Designing a nanobody against a heparinase II/III-like domain

The target is a heparinase II/III-like C-terminal domain-containing protein from Caulobacteraceae, and the sequence used may be just one domain of it. The site lies mostly on its strands and takes in a few loop residues, presenting a mixture of aromatic, aliphatic and positively charged side chains.

Target sequence: MAIRFHLAPNVRATIARDQRSVLIQGPTTPAWWLRNDAAEVAIEHSVHYEDGLPRQTSQVVLRARAPAGAGARIRWKLAQVPPQA

The binder is a 120-residue nanobody with the usual binding loops, CDR1, CDR2 and CDR3. Residues are numbered sequentially along each chain, not by an antibody scheme.

Starting nanobody: QVQLQESGGGLVQAGGSLRLSCAASGSISRILMMGWYRQAPGKEREFVAGILLRIITVYADSVKGRFTISRDNDTVYLQMNSLKPEDTAVYYCAAAVKDLGDFGLESDYWGQGTQVTVSS

Predicted structure:
Amino acid sequence: MAIRFHLAPNVRATIARDQRSVLIQGPTTPAWWLRNDAAEVAIEHSVHYEDGLPRQTSQVVLRARAPAGAGARIRWKLAQVPPQA
Amino acid sequence: QVQLQESGGGLVQAGGSLRLSCAASGSISRILMMGWYRQAPGKEREFVAGILLRIITVYADSVKGRFTISRDNDTVYLQMNSLKPEDTAVYYCAAAVKDLGDFGLESDYWGQGTQVTVSS
């Protein structure tokens, strides 16, 4: 099972040193932490089609261990990074 | 104190398209994320797609490449293309303040649902 977070153009994702939290930074908004309990966290290249034209984007991919059946899920939370005073 | 009103459901043949809309009203200034869930007969409710402002979109694997979520102010849309009979479900709009999806399948506010039926 995987959950994919598709980032808008000009939004960047960085996997933190704990190899679990992901910092997501947009051009005009505060940064966000993506906290999760996934077995694997990766940043993958992606293409988004808009008006029939491809746009280069990135996605954050959260993967569970290959669990089968009901009850398998990935817990995740998006939390705003506090602004610096 | 947030109300969500879905529209755009209906009957469509396989391969067709539908566009769902969800308008949010009430105490909406704290809404950070909106999204869609669905529940088919005999199945548990499942996450379909979500959007944080206009910077993050999230899709379930089963709808990737076919569905597109977008947001215009306090209205969220789900464009559903290449529909399959297995997409038949009641689709629910959902909204969360700050912490959408702490458990991946939960939200703070829910709409009443709109039926989507895809015939073969």

All structures and binding outcomes here are computed predictions, and none comes from an experiment. Each candidate makes substitutions in the best nanobody so far, called the parent sequence, and is compared with it.

1. Problem: In which direction do Val58 to Ala in CDR2 and Lys98 to Leu in CDR3 push predicted binding? Solution: Upward. Ala58 rests against the target's Phe5 as valine did, while Leu98 grazes the target's Gln80 where lysine had no lasting partner. In the nanobody framework, Glu44 gains a salt bridge to the target's Arg73, and Phe47 meets the target's Ile3 and Trp76. The binder's Asp99 stops leaning on the target's Lys77. A smaller side chain at 58 may let the framework settle closer, though either substitution could be responsible. This candidate becomes the parent sequence.

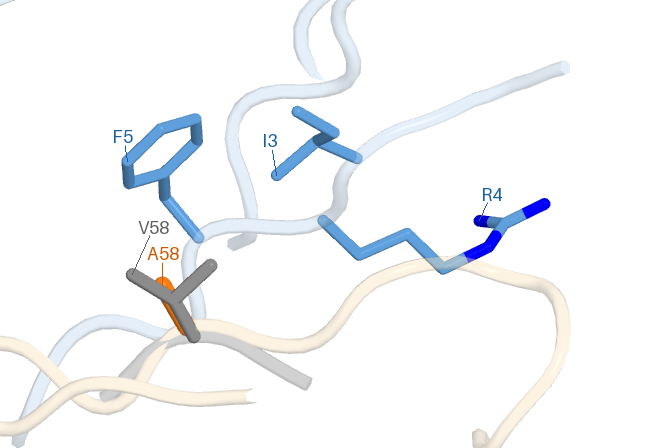
Val58 to Ala beside the target's Ile3, Arg4 and Phe5, with the old side chain gray, the new one orange and target residues blue. Each close-up shows one of several predicted models, with close polar atoms joined by dashes; some don't hold up in repeat predictions, and the text doesn't count them.

2. Problem: What is the predicted binding outcome of Ile55 to Leu and Ala58 to Lys, both in CDR2? Solution: A large reduction. In the parent sequence, Ile55 forms a backbone hydrogen bond with the target's Ala8 and touches its Val11, while Ala58 lies against its Phe5. The candidate cannot be placed reliably, so its contacts are unknown. A long, positive lysine plausibly fits poorly by that aromatic ring and the target's neighboring Arg4. Both substitutions are dropped.

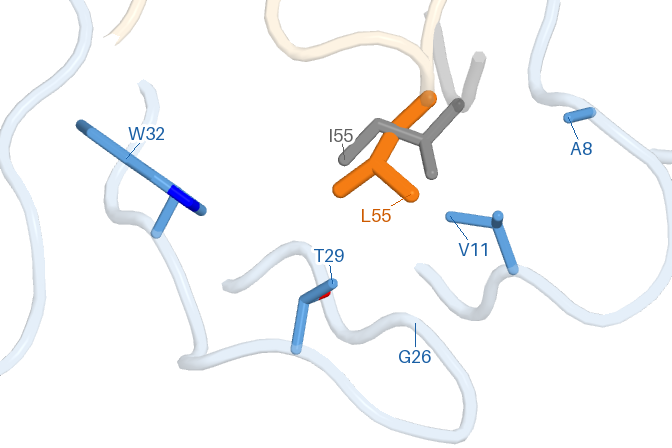
Ile55 to Leu with the target's Ala8, Val11, Gly26, Thr29 and Trp32.

3. Problem: Are Gly104 to Glu and Leu105 to Ser, in CDR3, predicted to be beneficial, detrimental or neutral? Solution: Neutral. Gly104 only brushed the target's Trp76, and Leu105 lay against its Arg73. Neither polar replacement keeps a consistent contact, which suggests that this stretch of the loop contributes little in its present arrangement. The parent sequence stays.

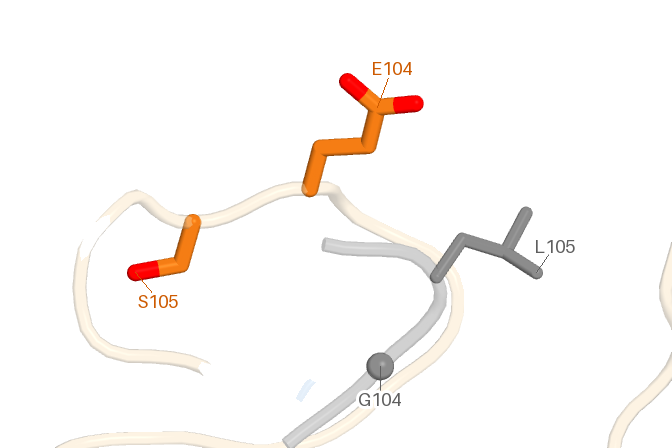
Gly104 to Glu and Leu105 to Ser, with the old binder overlaid on the new pose and no target residue near enough to draw.

4. Problem: Which way does predicted binding move with Ala58 to Pro in CDR2 and Asp102 to Leu in CDR3? Solution: Sharply downward. Pro58 still touches the target's Phe5, but Leu102 exchanges a salt bridge with the target's Lys77 for nonpolar contact with its Trp76. The lost charge pair may matter, as may proline's rigid backbone in a segment that hydrogen-bonds to a target strand. New contacts from the binder's Ile56 and Thr57 to the target's Leu7 and His6 do not compensate, and the candidate is set aside.

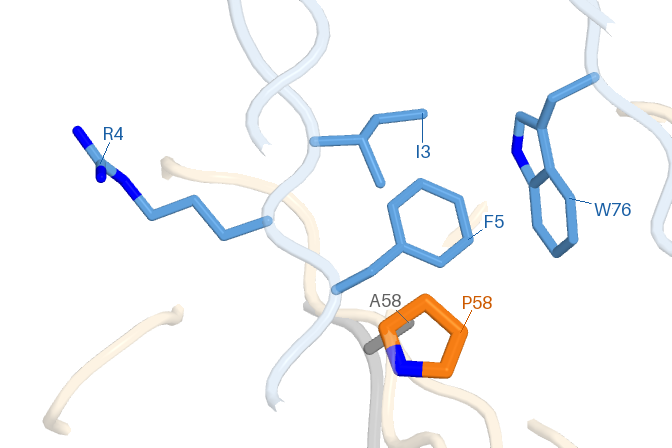
Ala58 to Pro with the target's Ile3, Arg4, Phe5 and Trp76.

5. Problem: What binding outcome is expected from Leu32 to Val in CDR1 and Ala96 to Gln in CDR3? Solution: An improvement. Val32 keeps leucine's contact with the target's Trp32 and adds its Leu78. Ala96 had no regular partner, whereas Gln96 lies along the target's Trp76 and Lys77 and hydrogen-bonds to the backbone of its Leu78. Glutamine's length and amide tip seem well suited to reaching that strand, although the pair shares the credit. Nearby contacts rearrange, with the binder's Leu52 moving from the target's Trp32 to its Phe5 and Trp76, and the binder's Leu53 taking up Trp32. Both substitutions enter the parent sequence.

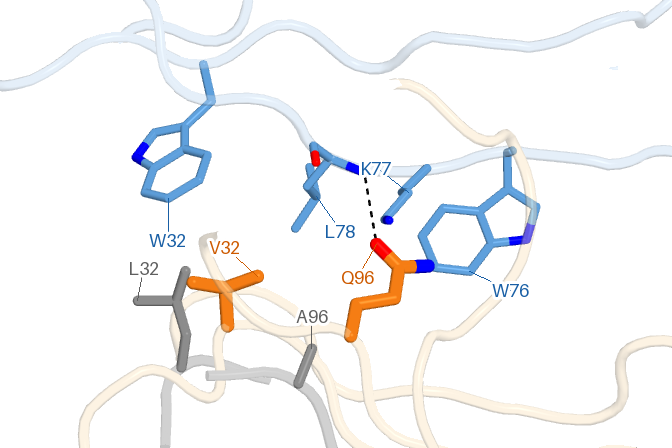
Leu32 to Val and Ala96 to Gln with the target's Trp32, Trp76, Lys77 and Leu78.

6. Problem: Which predicted label fits Leu53 to Ile in CDR2 with Leu105 to Phe in CDR3: beneficial, detrimental or neutral? Solution: Neutral. Ile53 covers the target's Trp32 and Leu78 just as leucine did. Leu105 now sits by the target's Arg35, Asn36, Asp37 and Arg75, with a backbone hydrogen bond to its Trp76, and phenylalanine retains all but the Asp37 contact. These hydrophobic exchanges appear to preserve the fit without bettering it, so neither is kept.

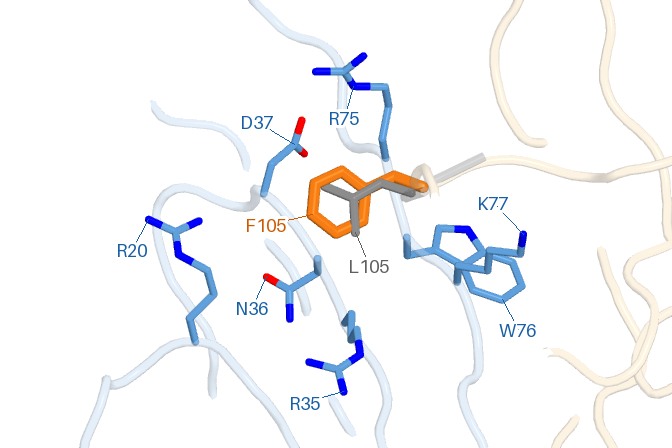
Leu105 to Phe with the target's Arg20, Arg35, Asn36, Asp37, Arg75, Trp76 and Lys77.

7. Problem: In which direction do Leu98 to Gln and Leu105 to Gln, both in CDR3, push modelled binding? Solution: Nowhere; it stays about level. Gln98 reaches the target's Trp32 and Gln80 as leucine does, so a polar tip seems acceptable there. Gln105 lets go of the target patch around Arg35 and Arg75, along with the backbone bond to Trp76, while the binder's Phe103 picks up the target's Asn36. Leu105's contacts therefore look dispensable. The parent sequence is unchanged.

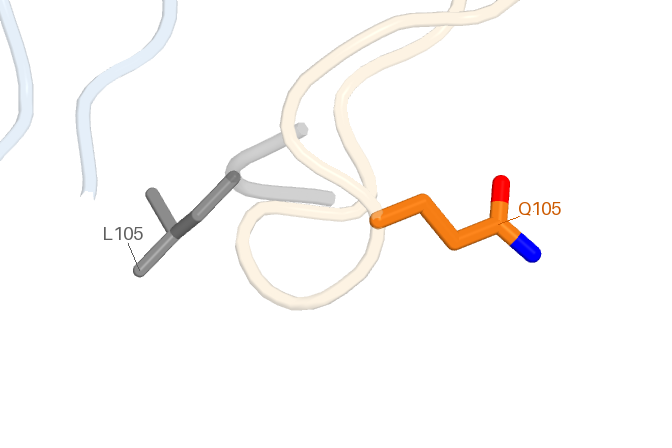
Leu105 to Gln, with the old binder overlaid on the new pose and no target residue within drawing range.

8. Problem: What is the computed binding outcome of Leu53 to Met in CDR2 and Asp108 to Tyr in CDR3? Solution: A reduction. Met53 still touches the target's Trp32 and Leu78. Tyr108 hydrogen-bonds to the backbone of the target's Trp76 but gives up aspartate's salt bridge with its Lys77. The binder's Gln96 also loses Trp76, and its Leu105 loses the target's Arg35 and Asn36. The missing charge pair is a plausible cause, though methionine's flexibility may contribute. Neither substitution is carried forward.

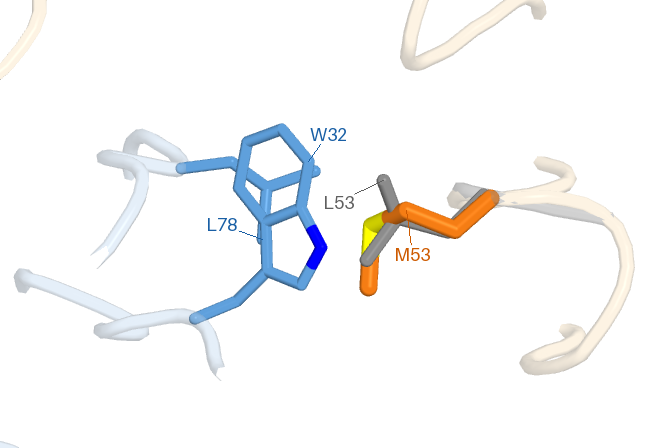
Leu53 to Met with the target's Trp32 and Leu78.

9. Problem: Is the prediction for Ala58 to Thr in CDR2 with Asp108 to Phe in CDR3 beneficial, detrimental or neutral? Solution: Strongly detrimental. No dependable arrangement of the complex emerges. Phenylalanine cannot reproduce Asp108's salt bridge with the target's Lys77, and threonine brings a hydroxyl to the spot where alanine meets the target's Phe5. Size alone is an unlikely explanation at 58, since the similarly shaped valine fitted in the starting design. The parent sequence stands.

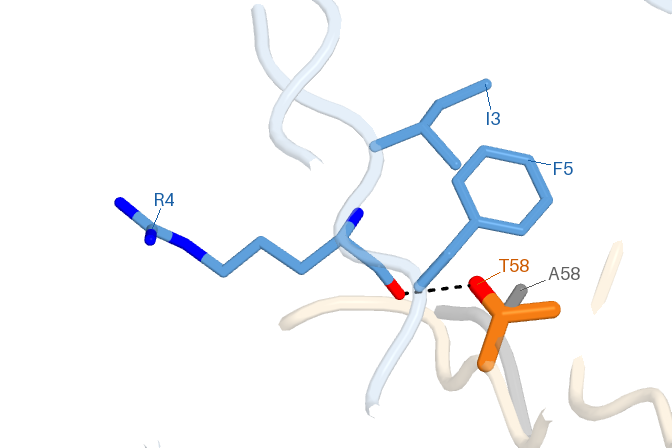
Ala58 to Thr with the target's Ile3, Arg4 and Phe5.

10. Problem: Where do Ile55 to Asn in CDR2 and Gln96 to Lys in CDR3 send predicted binding? Solution: Far downward. Asn55 preserves the backbone bond to the target's Ala8 and the contact with its Val11. Lys96 still touches the target's Trp76, but loses glutamine's contact with its Lys77 and the hydrogen bond to its Leu78. The binder's Leu105 also leaves the target's Arg35, Asn36 and Asp37. A positive charge near Lys77 is the more obvious suspect, although a polar residue beside Val11 could cost something too. The candidate is discarded.

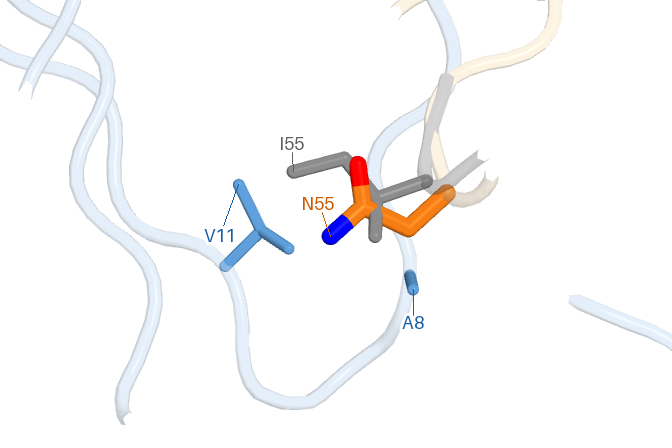
Ile55 to Asn with the target's Ala8 and Val11.

11. Problem: What outcome is predicted for binding with Ala58 to Gln in CDR2 and Leu105 to Thr in CDR3? Solution: A large reduction. The modelled placement is too uncertain to show what replaces Ala58's contact with the target's Phe5, or Leu105's contacts around the target's Arg35 and Arg75. Because earlier candidates tolerate serine and glutamine at 105, suspicion falls on the long, polar side chain at 58. Both substitutions are left behind.

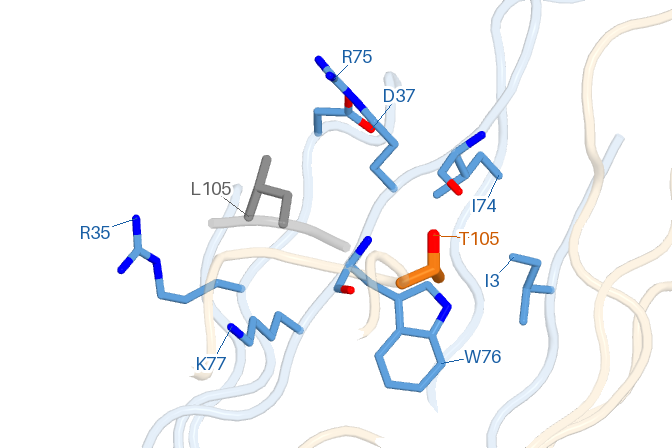
Leu105 to Thr, with the candidate overlaid on the parent's pose near the target's Arg35, Asp37, Arg75 and Trp76.

12. Problem: Are Leu53 to Met in CDR2 and Leu98 to Phe in CDR3 expected to be beneficial, detrimental or neutral? Solution: Detrimental. Met53 keeps the target's Trp32 but loses its Leu78, and Phe98 keeps the target's Gln80 but loses Trp32. As in candidate 8, the binder's Gln96 slips off the target's Trp76. Methionine is common to both candidates and may fill this hydrophobic patch less snugly than leucine, but it is never tested alone. The parent sequence is retained.

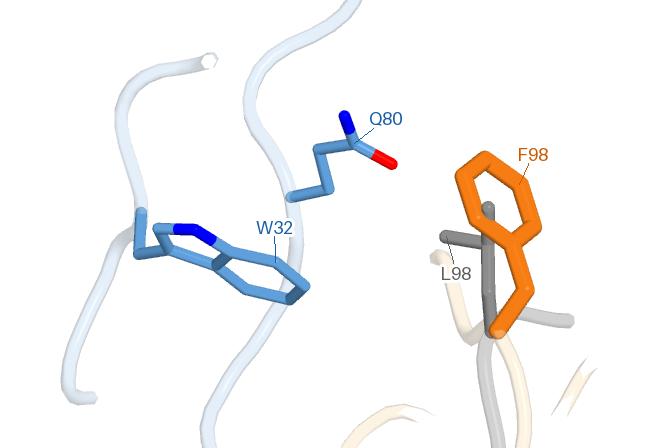
Leu98 to Phe with the target's Trp32 and Gln80.

13. Problem: In which direction do Ile55 to Leu and Ile56 to Ser, both in CDR2, push computed binding? Solution: Neither way. Leu55 holds on to the target's Ala8 and Val11 and extends to its Ile24 and Trp32. Ser56 gives up the target's Phe5 and Ile24, stays against its Leu7 and hydrogen-bonds to the backbone of its His6. Gains and losses may cancel, and the pair is not adopted. Leucine's acceptance here also points to Lys58 as the likelier trouble in candidate 2.

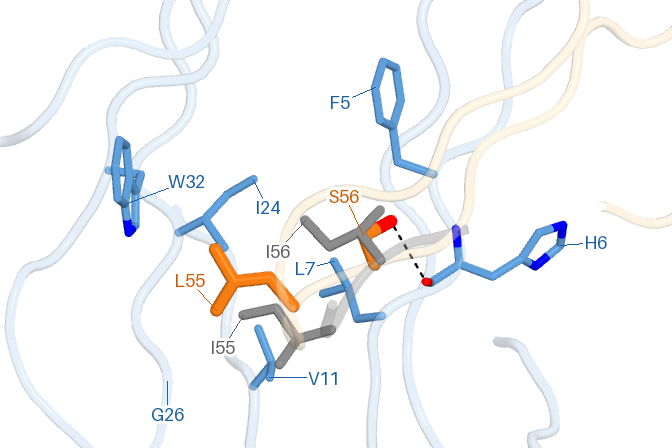
Ile55 to Leu and Ile56 to Ser with the target's Phe5, His6, Leu7, Val11, Ile24 and Trp32.

14. Problem: What is the modelled binding outcome of Phe103 to Thr and Glu106 to Thr, both in CDR3? Solution: An improvement. Phe103 had no stable partner, and Thr103 just reaches the target's Pro82. Glu106 formed a salt bridge with the target's Arg73 and leaned on its Arg75. Thr106 instead hydrogen-bonds through its backbone to the target's Lys77 and through its hydroxyl to the backbone of Leu78. The binder's Gly104 gains a backbone bond with the target's Gln80, while its Leu105 leaves the target's Arg35, Asn36 and Asp37. CDR3 appears to realign along the target strand, which may outweigh the lost salt bridge. This becomes the parent sequence.

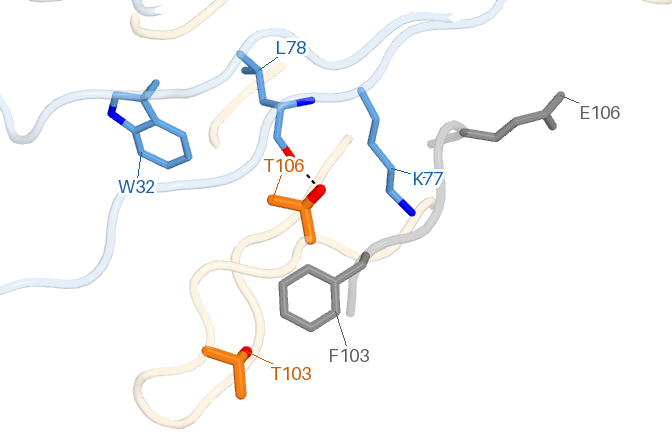
Phe103 to Thr and Glu106 to Thr, with the old binder overlaid on the new pose beside the target's Trp32, Lys77 and Leu78.

15. Problem: Which label does the prediction give Leu52 to Asn in CDR2 with Asp102 to Ser in CDR3: beneficial, detrimental or neutral? Solution: Detrimental. Leu52 nestles among the target's Phe5, Trp76 and Leu78, and asparagine retains only Leu78. The binder's Val32 and Leu53 also lose the target's Leu78 and Trp32, respectively. Position 102 now merely skims the target's Pro82 as either aspartate or serine, so the likelier cause is a polar amide in a hydrophobic cluster. Neither substitution is kept.

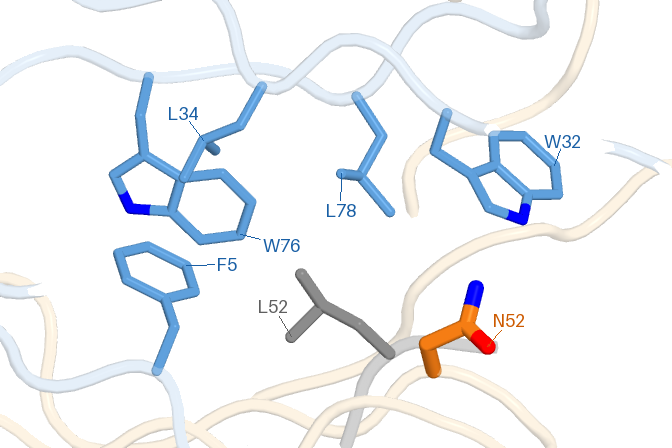
Leu52 to Asn with the target's Phe5, Trp32, Leu34, Trp76 and Leu78.

16. Problem: Which way do Met33 to Phe in CDR1 and Thr106 to Val in CDR3 shift predicted binding? Solution: Nowhere appreciable. Phe33 meets the target's Trp76 as methionine did. Val106 keeps the backbone bond to the target's Lys77 and trades threonine's hydrogen bond to its Leu78 for nonpolar contact with both residues. A compact, branched shape may matter more here than the hydroxyl. The parent sequence carries on unchanged.

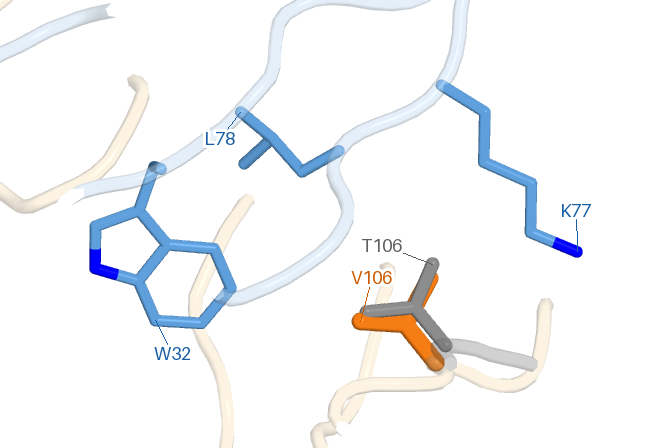
Thr106 to Val with the target's Trp32, Lys77 and Leu78.

17. Problem: What binding outcome is computed for Ile56 to Val and Thr57 to Asn, both in CDR2? Solution: No meaningful shift. The shorter Val56 no longer reaches the target's Ile24 but stays against its Phe5 and Leu7. Asn57 makes the same backbone hydrogen bond with the target's His6 as threonine, as expected of a bond that does not use the side chain. The substitutions are not taken forward.

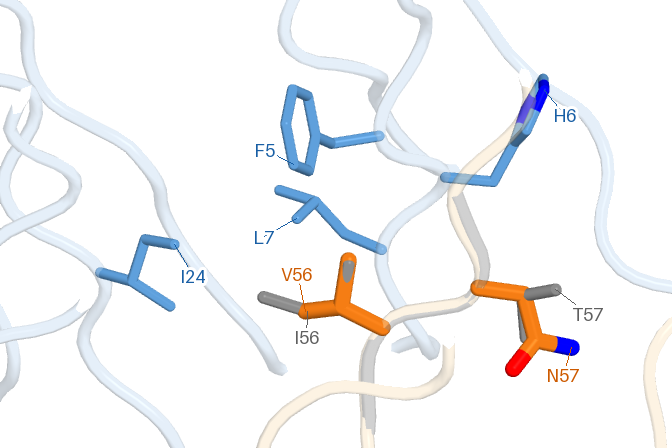
Ile56 to Val and Thr57 to Asn with the target's Phe5, His6, Leu7 and Ile24.

18. Problem: Is Leu53 to Phe in CDR2 with Gly104 to Met in CDR3 predicted to be beneficial, detrimental or neutral? Solution: Detrimental. Phe53 only grazes the target's Trp32 and loses its Leu78. Met104 forfeits glycine's backbone bond with the target's Gln80 for faint contact with its Lys77 and Ala79. The binder's Val32 and Leu52 also lose the target's Leu78 and Phe5, respectively. The ring may be too bulky at 53, or the realigned CDR3 may need glycine's flexibility. The candidate is set aside.

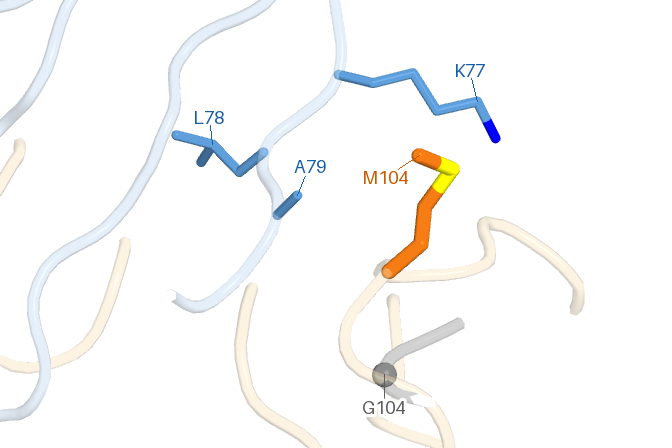
Gly104 to Met, with the old binder overlaid on the new pose beside the target's Lys77, Leu78 and Ala79.

19. Problem: In which direction do Leu53 to Ile and Thr57 to Phe, both in CDR2, push predicted binding? Solution: Nowhere; it holds roughly steady. Ile53 keeps the target's Trp32 but this time misses its Leu78. Phe57 preserves the backbone bond with the target's His6, again suggesting that the side chain at 57 matters little. The parent sequence remains.

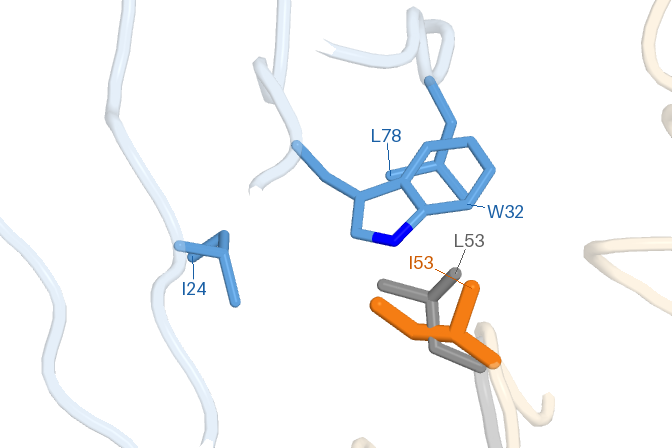
Leu53 to Ile with the target's Ile24, Trp32 and Leu78.

The best design overall is candidate 14, which carries Leu32 to Val, Val58 to Ala, Ala96 to Gln, Lys98 to Leu, Phe103 to Thr and Glu106 to Thr. It is predicted to bind far better than the starting nanobody, and its interface is modelled with confidence.

Final sequence: QVQLQESGGGLVQAGGSLRLSCAASGSISRIVMMGWYRQAPGKEREFVAGILLRIITAYADSVKGRFTISRDNDTVYLQMNSLKPEDTAVYYCAAQVLDLGDTGLTSDYWGQGTQVTVSS

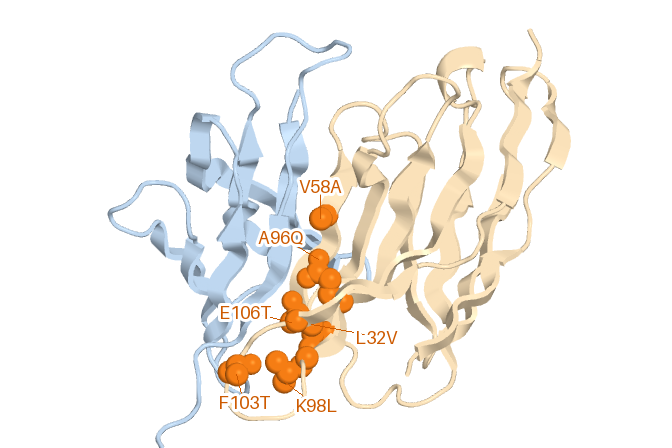
The whole final complex, with the target pale blue, the binder pale orange and side chains that differ from the start as orange spheres.

What does this target want from a binder? The predictions favor hydrophobic cover for its Phe5, Trp32, Trp76 and Leu78. The binder supplies this with valine at 32, methionine or phenylalanine at 33, leucine at 52, leucine or isoleucine at 53, and alanine at 58. Its Ile56 and Leu98 add to the cover but tolerate some polar replacements.

The predictions also favor hydrogen bonds along the target's backbone on both sides of that patch. Binder positions 55, 57, 59 and 61 pair with the target's Ala8, His6, Arg4 and Ala2, and 57 accepts very different side chains. In CDR3, glutamine at 96, glycine at 104 and threonine or valine at 106 engage the target from Trp76 to Gln80. The acidic Asp108, Glu44 and Asp61 of the binder answer the target's Lys77, Arg73 and Arg4, although Glu44 and Asp61 are never varied.

Since substitutions come in pairs, the cautions are inferences. The predictions disfavor polar residues or proline at binder position 58, asparagine at 52, methionine or phenylalanine at 53, lysine at 96, aromatics in place of Asp108, and a bulky residue at 104 once its backbone pairs with the target.